The target is nucleoside 2-deoxyribosyltransferase.

Target sequence: MRAYIGIKFHPDDRNRHDIEQLSDLLTSCGFETICVRRDIEKWGVISLSPGELMRETFEIIRSCQLVVIELSEKGVGLGIESGYAFAHAIPVITIARDGSDISDTLRGISQAVYLYEKMADLREPFQHLEIREHS

Starting minibinder sequence: MSKEERERRAIMSIVRRAREISERQGGPPVSDEAFAAGIRRIVKEFGIDAVDELEDGERAGLAFAVVELFS

The two are predicted to dock like this:
């Protein structure tokens, strides 16, 4: 089962540790993970035009059974990715650090919202997650 | 129909969807012109060459994004 990781882009990769921790956690729960920054851009080794990157992103999301949106830092791209997944009936799970501002828009399309203090807090909810197709 | 007119119709289609999302959630009053400007900005930023060729899911993604931008 493949999970798409949507997370705020930072050109200096300052959130690389967060991406790796989330990926390891989801893998420990039985998901194969894919993330554009890690897997397509290879942490900046590969550059795509914005249009090429967008097309790749949509194709990848369509291949996933789950979309996990990390919303501790907001981004326009995260809105596009989550709205696209929802329109294609792919379940969206939104995660964020405790105290984050989660918009009504994201709440409305998410199957669940998980708040956490430490990444390990996410293990139990993902272990018990029942994937519901949206239609 | 000209390419310009097809693009305008596509943008306004996304605006209508954005308005539906925003009103359903009690969002702030945003003019059609403001939504359209926001969508055009996103289209440019993300390198979308032909907005009139976007399929429904892609248009939904843009509608959600522009609502989020103004929320």

Nothing here was measured in a laboratory: the structures and all effects on binding are computed predictions.

The first mutant changes binder Gly61 to Ala in helix 3, where the glycine only grazes target Gly79, Ile80, Gly83 and Tyr84. It is a better predicted binder than the start and becomes the incumbent, the design on which the next mutant is built. Alanine rests against target Ile80 and Tyr84, so its methyl group probably fills a small hydrophobic gap.

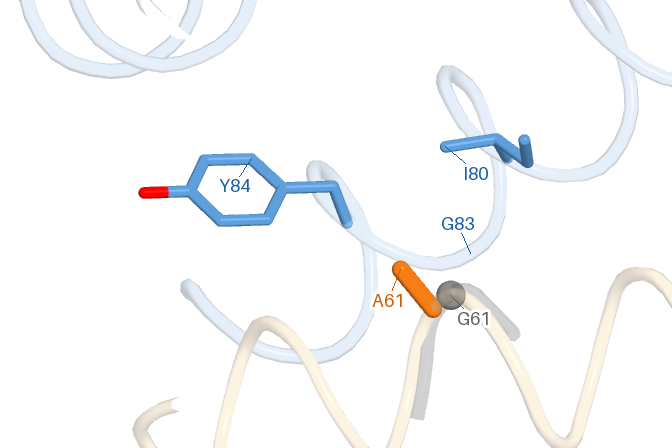
Binder Gly61 to Ala beside target Ile80, Gly83 and Tyr84, with the old residue gray, the new one orange and target residues blue. These views use one predicted model apiece and draw its polar contacts as dashes; the text follows the consensus of the predictions, so the two can differ.

Binder Glu58 to Tyr replaces a helix 3 residue that lies against target Phe58 and Tyr84. This mutant comes out behind in the prediction. Tyrosine keeps only Phe58, and elsewhere binder Glu55 gains a hydrogen bond to target Tyr84 while binder Ile48 loses target Met54. The ring seems to rearrange its surroundings without improving the fit.

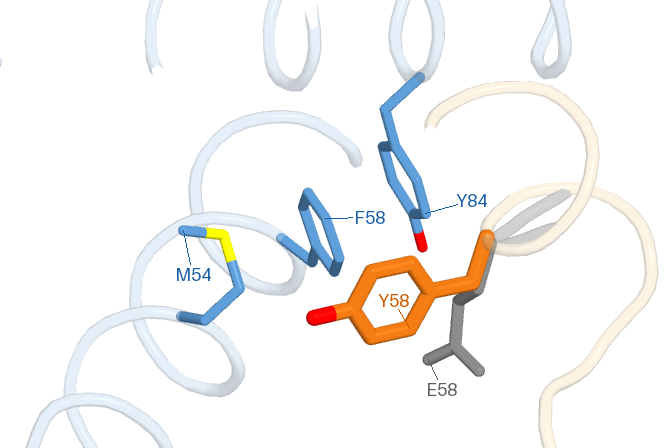
Binder Glu58 to Tyr, with target Met54, Phe58 and Tyr84.

Further along helix 3, binder Ala65 to Arg alters a contact with target Ile80. The result is a far poorer predicted binder that cannot be placed reliably on the target. A long, charged side chain probably has no room where a methyl group meets a hydrophobic surface.

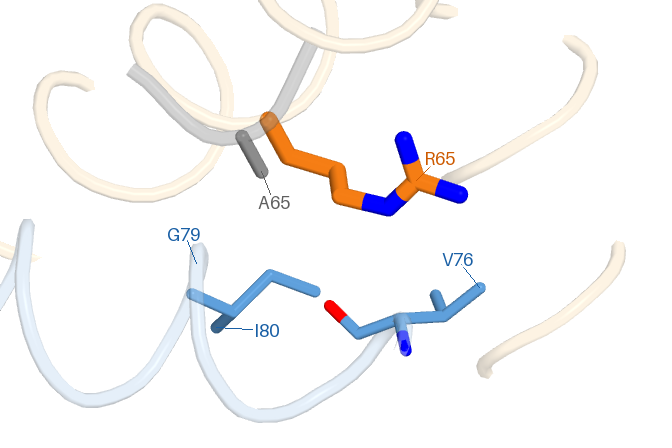
Binder Ala65 to Arg, with target Val76, Gly79 and Ile80.

In helix 2, binder Ile42 to Val shortens a side chain that touches target Val76. The prediction puts this mutant behind the incumbent. Valine still reaches Val76, so the contacts alone do not explain the loss, though the smaller residue may fill the space less snugly.

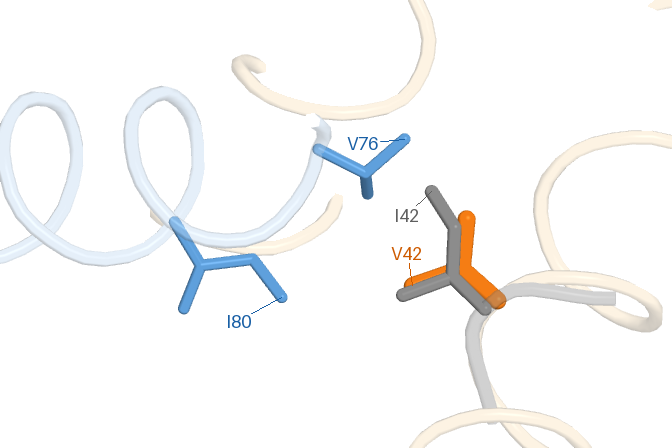
Binder Ile42 to Val, with target Val76 and Ile80.

Binder Gly57 to Thr adds a side chain where helix 3 just brushes target Tyr84, Ala87 and His88. The mutant comes out far ahead in the prediction, and Thr57 joins Ala61 in the incumbent. Threonine sits against target Ala87 and His88 and hydrogen-bonds to the histidine. Having both a methyl and a hydroxyl likely suits this partly nonpolar, partly polar patch.

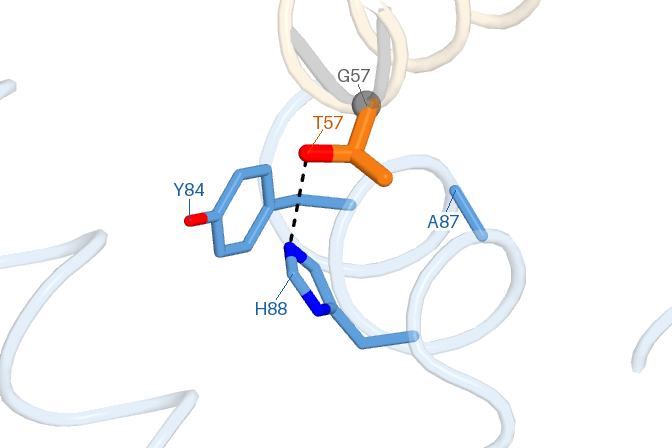
Binder Gly57 to Thr, with target Tyr84, Ala87 and His88.

In helix 1, binder Gln25 to Glu puts a charge on a residue touching target Thr105. Predicted binding is about level, and the incumbent stays. Glutamate keeps that contact, and binder Glu68 gains a hydrogen bond to the same threonine. The bond may be worth little, since polar groups must give up water to pair with each other.

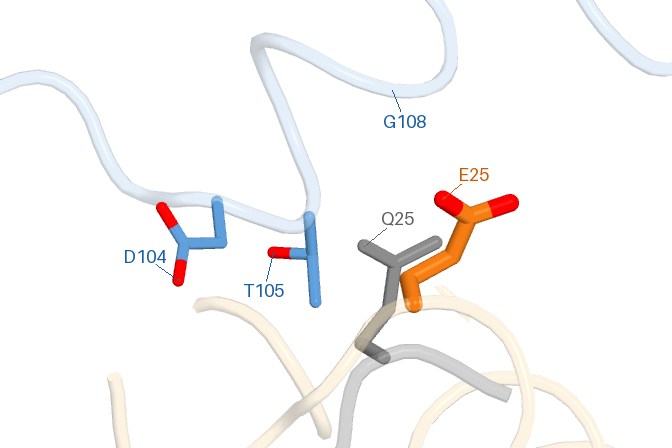
Binder Gln25 to Glu, with target Asp104, Thr105 and Gly108.

Binder Phe46 to Tyr adds a hydroxyl to a helix 2 ring that covers target Val76, Gly77 and Ile80, in a residue whose backbone hydrogen-bonds to that of target Gly51. The mutant roughly ties in the prediction and is not kept. Tyrosine retains the Gly51 bond and the Ile80 contact, but exchanges packing against Val76 and Gly77 for a hydrogen bond to the Gly77 backbone. Gain and loss plausibly cancel.

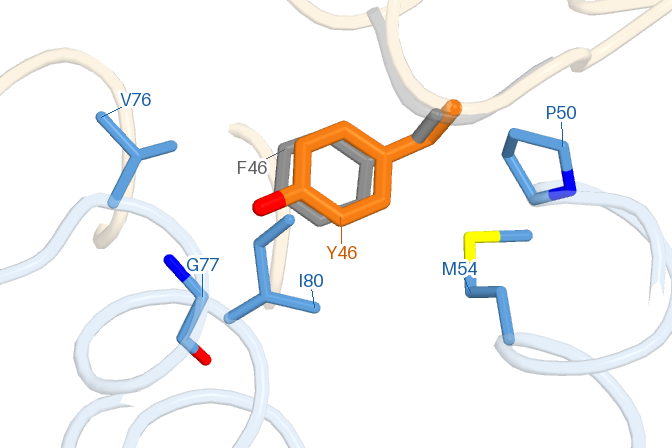
Binder Phe46 to Tyr, with target Pro50, Met54, Val76, Gly77 and Ile80.

Binder Glu58 to Asp preserves the charge but shortens the side chain lying against target Phe58 and Tyr84. It is a much poorer predicted binder, with no dependable bound arrangement. Negative charge alone is apparently not enough, and glutamate's extra methylene may be needed to reach along the aromatic rings.

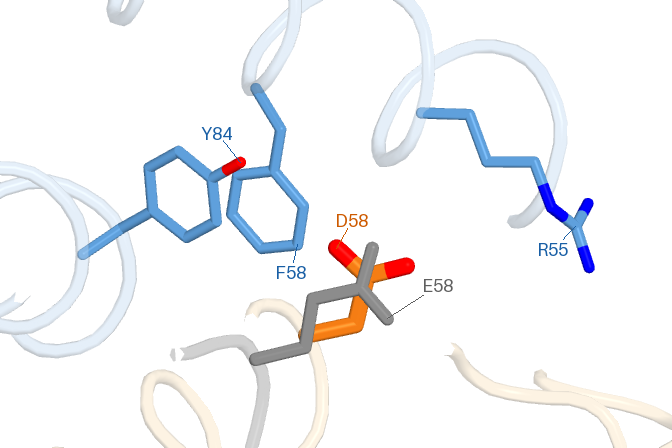
Binder Glu58 to Asp, with target Arg55, Phe58 and Tyr84.

Binder Glu58 to Trp offers the same target pair, Phe58 and Tyr84, a large aromatic partner. This mutant falls far behind in the prediction. Tryptophan touches target Met54, Arg55 and Phe58 but not Tyr84, and binder Ala61 loses target Ile80. As with tyrosine, the bulk seems to disturb neighboring packing, and the new contacts do not compensate.

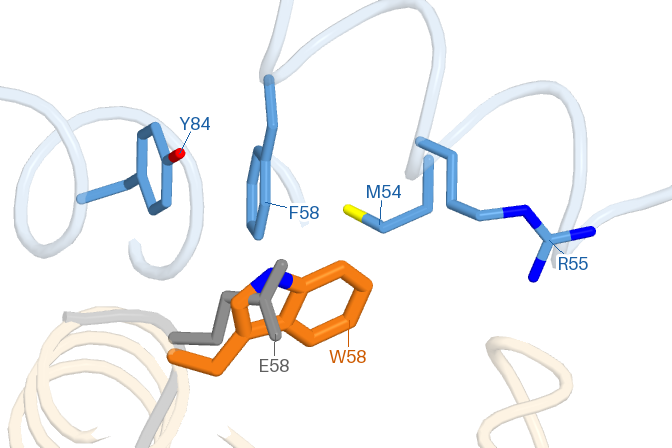
Binder Glu58 to Trp, with target Met54, Arg55, Phe58 and Tyr84.

Binder Phe64 to Glu replaces a helix 3 ring nestled among target Gly79, Gly83, Thr105, Leu106 and Ile109. The mutant is a far poorer predicted binder, and its position on the target is uncertain. The substitution probably removes a broad hydrophobic contact while pushing a charge into a largely nonpolar hollow.

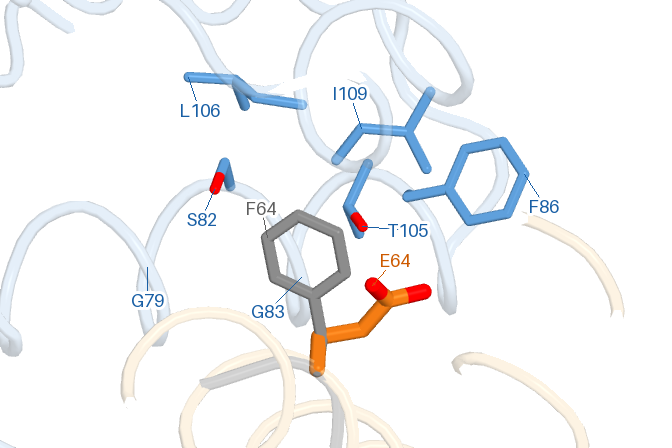
Binder Phe64 to Glu, laid onto the earlier design's pose, with target Gly79, Ser82, Gly83, Phe86, Thr105, Leu106 and Ile109.

Binder Glu58 to Arg reverses the charge of the residue touching target Phe58 and Tyr84. In the prediction it comes out far behind. Arginine keeps both contacts but lies close to target Arg62, while binder Ile42 gains target Ile80 and binder Ile48 loses target Met54. Repulsion between the arginines is a likely cause. Taken with the Tyr, Asp and Trp mutants, this suggests that glutamate's length and charge both matter.

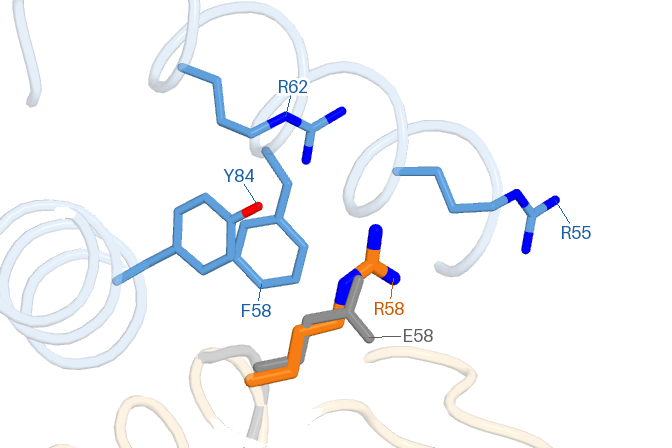
Binder Glu58 to Arg, with target Arg55, Phe58, Arg62 and Tyr84.

Binder Gly47 to Met changes a loop residue that makes only glancing contact with target Pro50 and Gly51. A much poorer predicted binder results, without a trustworthy placement to inspect. The loop may need a backbone shape that glycine adopts easily, or it may lack room for methionine.

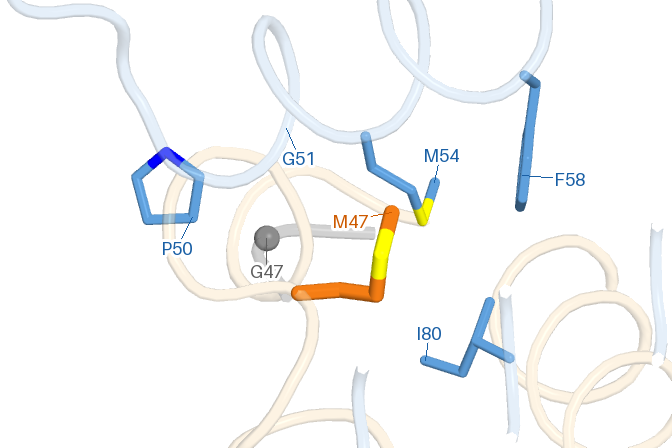
Binder Gly47 to Met, laid onto the earlier design's pose, with target Pro50, Gly51, Met54, Phe58 and Ile80.

Binder Gln25 to Leu makes the helix 1 residue touching target Thr105 hydrophobic. This mutant comes out ahead in the prediction, so the incumbent now carries Leu25 as well. Leucine keeps Thr105 and also reaches target Gly108, while binder Glu68 gains a hydrogen bond to target Thr105. That bond also appears in the Glu25 mutant without net benefit, which makes leucine's nonpolar packing the likelier explanation.

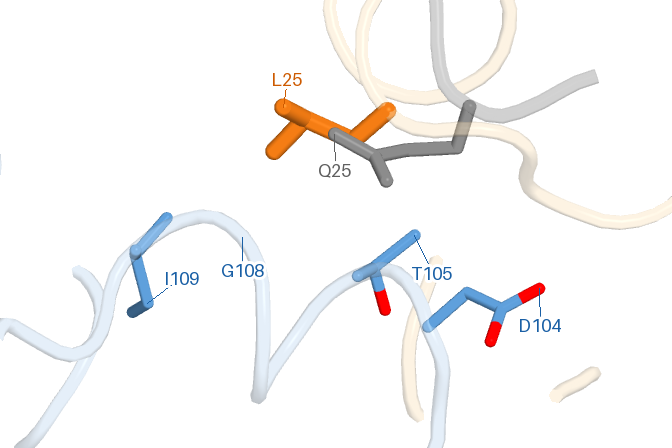
Binder Gln25 to Leu, with target Asp104, Thr105, Gly108 and Ile109.

Binder Arg8 to Phe changes a helix 1 residue with no persistent contact with the target. Predicted binding is essentially unchanged, and the substitution is not carried forward. Phenylalanine finds no lasting partner either, presumably because the position lies away from the interface.

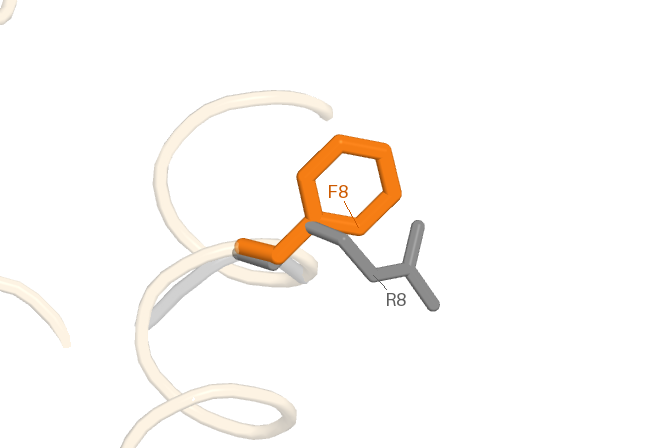
Binder Arg8 to Phe, with no target residue near enough to draw.

Binder Ala61 to Leu enlarges the helix 3 side chain resting on target Ile80 and Tyr84. The prediction leaves it far behind the incumbent and settles on no reliable complex. The gap that accepts a methyl group is probably too small for a branched side chain.

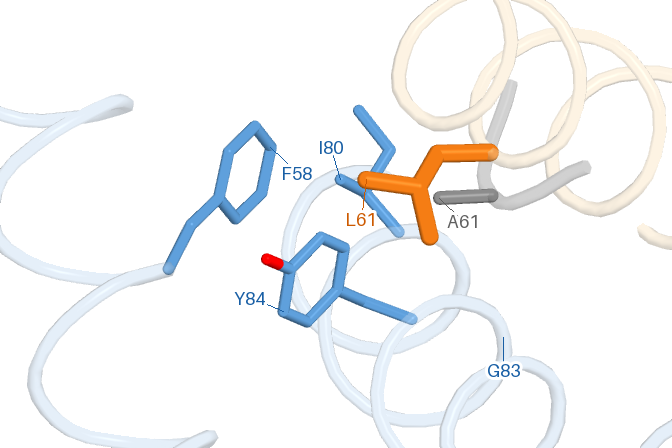
Binder Ala61 to Leu, with target Phe58, Ile80, Gly83 and Tyr84.

Binder Ala61 to Trp puts a broad, flat ring system where alanine meets target Ile80 and Tyr84. It is a far poorer predicted binder, with no convincing placement on the target. Since alanine outdoes glycine, leucine and tryptophan here, the site appears to reward filling only up to a tight size limit.

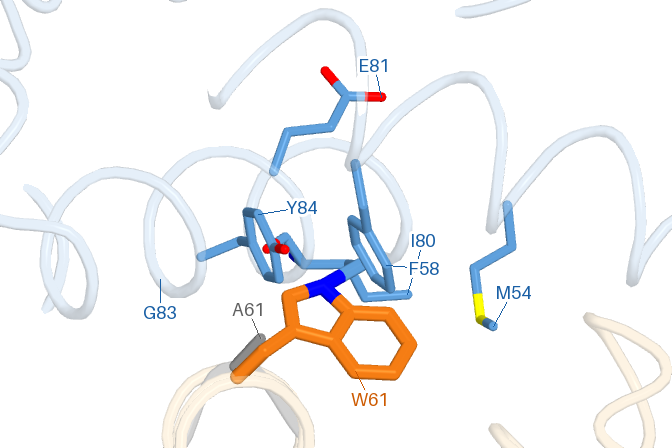
Binder Ala61 to Trp, with target Met54, Phe58, Ile80, Glu81, Gly83 and Tyr84.

The best design overall combines Gln25 to Leu, Gly57 to Thr and Gly61 to Ala. It is a far better predicted binder than the start, and its interface is modelled with confidence.

Final sequence: MSKEERERRAIMSIVRRAREISERLGGPPVSDEAFAAGIRRIVKEFGIDAVDELEDTERAALAFAVVELFS

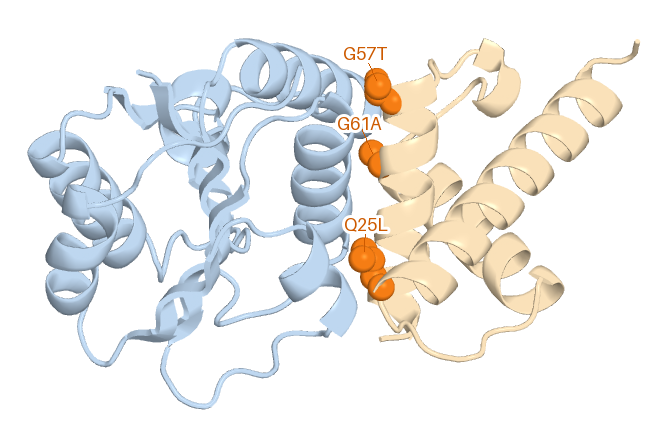
The whole final complex, with the target pale blue, the binder pale orange and the side chains that differ from the start as orange spheres.

The predictions favor a binder whose helix 3 fits closely against the target helix bearing Ile80 and Tyr84. Binder positions 61 and 65 do best with alanine, beside Leu62 on target Ile80, while position 64 favors a large hydrophobic ring reaching target Leu106 and Ile109. Polar residues flank this core. Binder Thr57 packs and hydrogen-bonds at target His88, binder Glu58 beats every replacement tried beside target Phe58 and Tyr84, and binder Glu68 hydrogen-bonds to target Ser103, Thr105 and the Leu106 backbone.

Around that core, the predictions favor hydrophobic support from binder Leu25 at target Thr105 and Gly108, and from isoleucine rather than valine at binder position 42 against target Val76. Either Phe or Tyr serves at binder position 46. Binder Ile48 and Val67 touch target Met54 and Thr105 respectively, though their preferences, like those of binder Leu62 and Glu68, are untested. The changes to avoid in the binder, as modelled, are bulky residues at 61, a long charged one at 65, an acid at 64, a shorter, aromatic or positive side chain at 58, and a large residue in place of the loop's Gly47.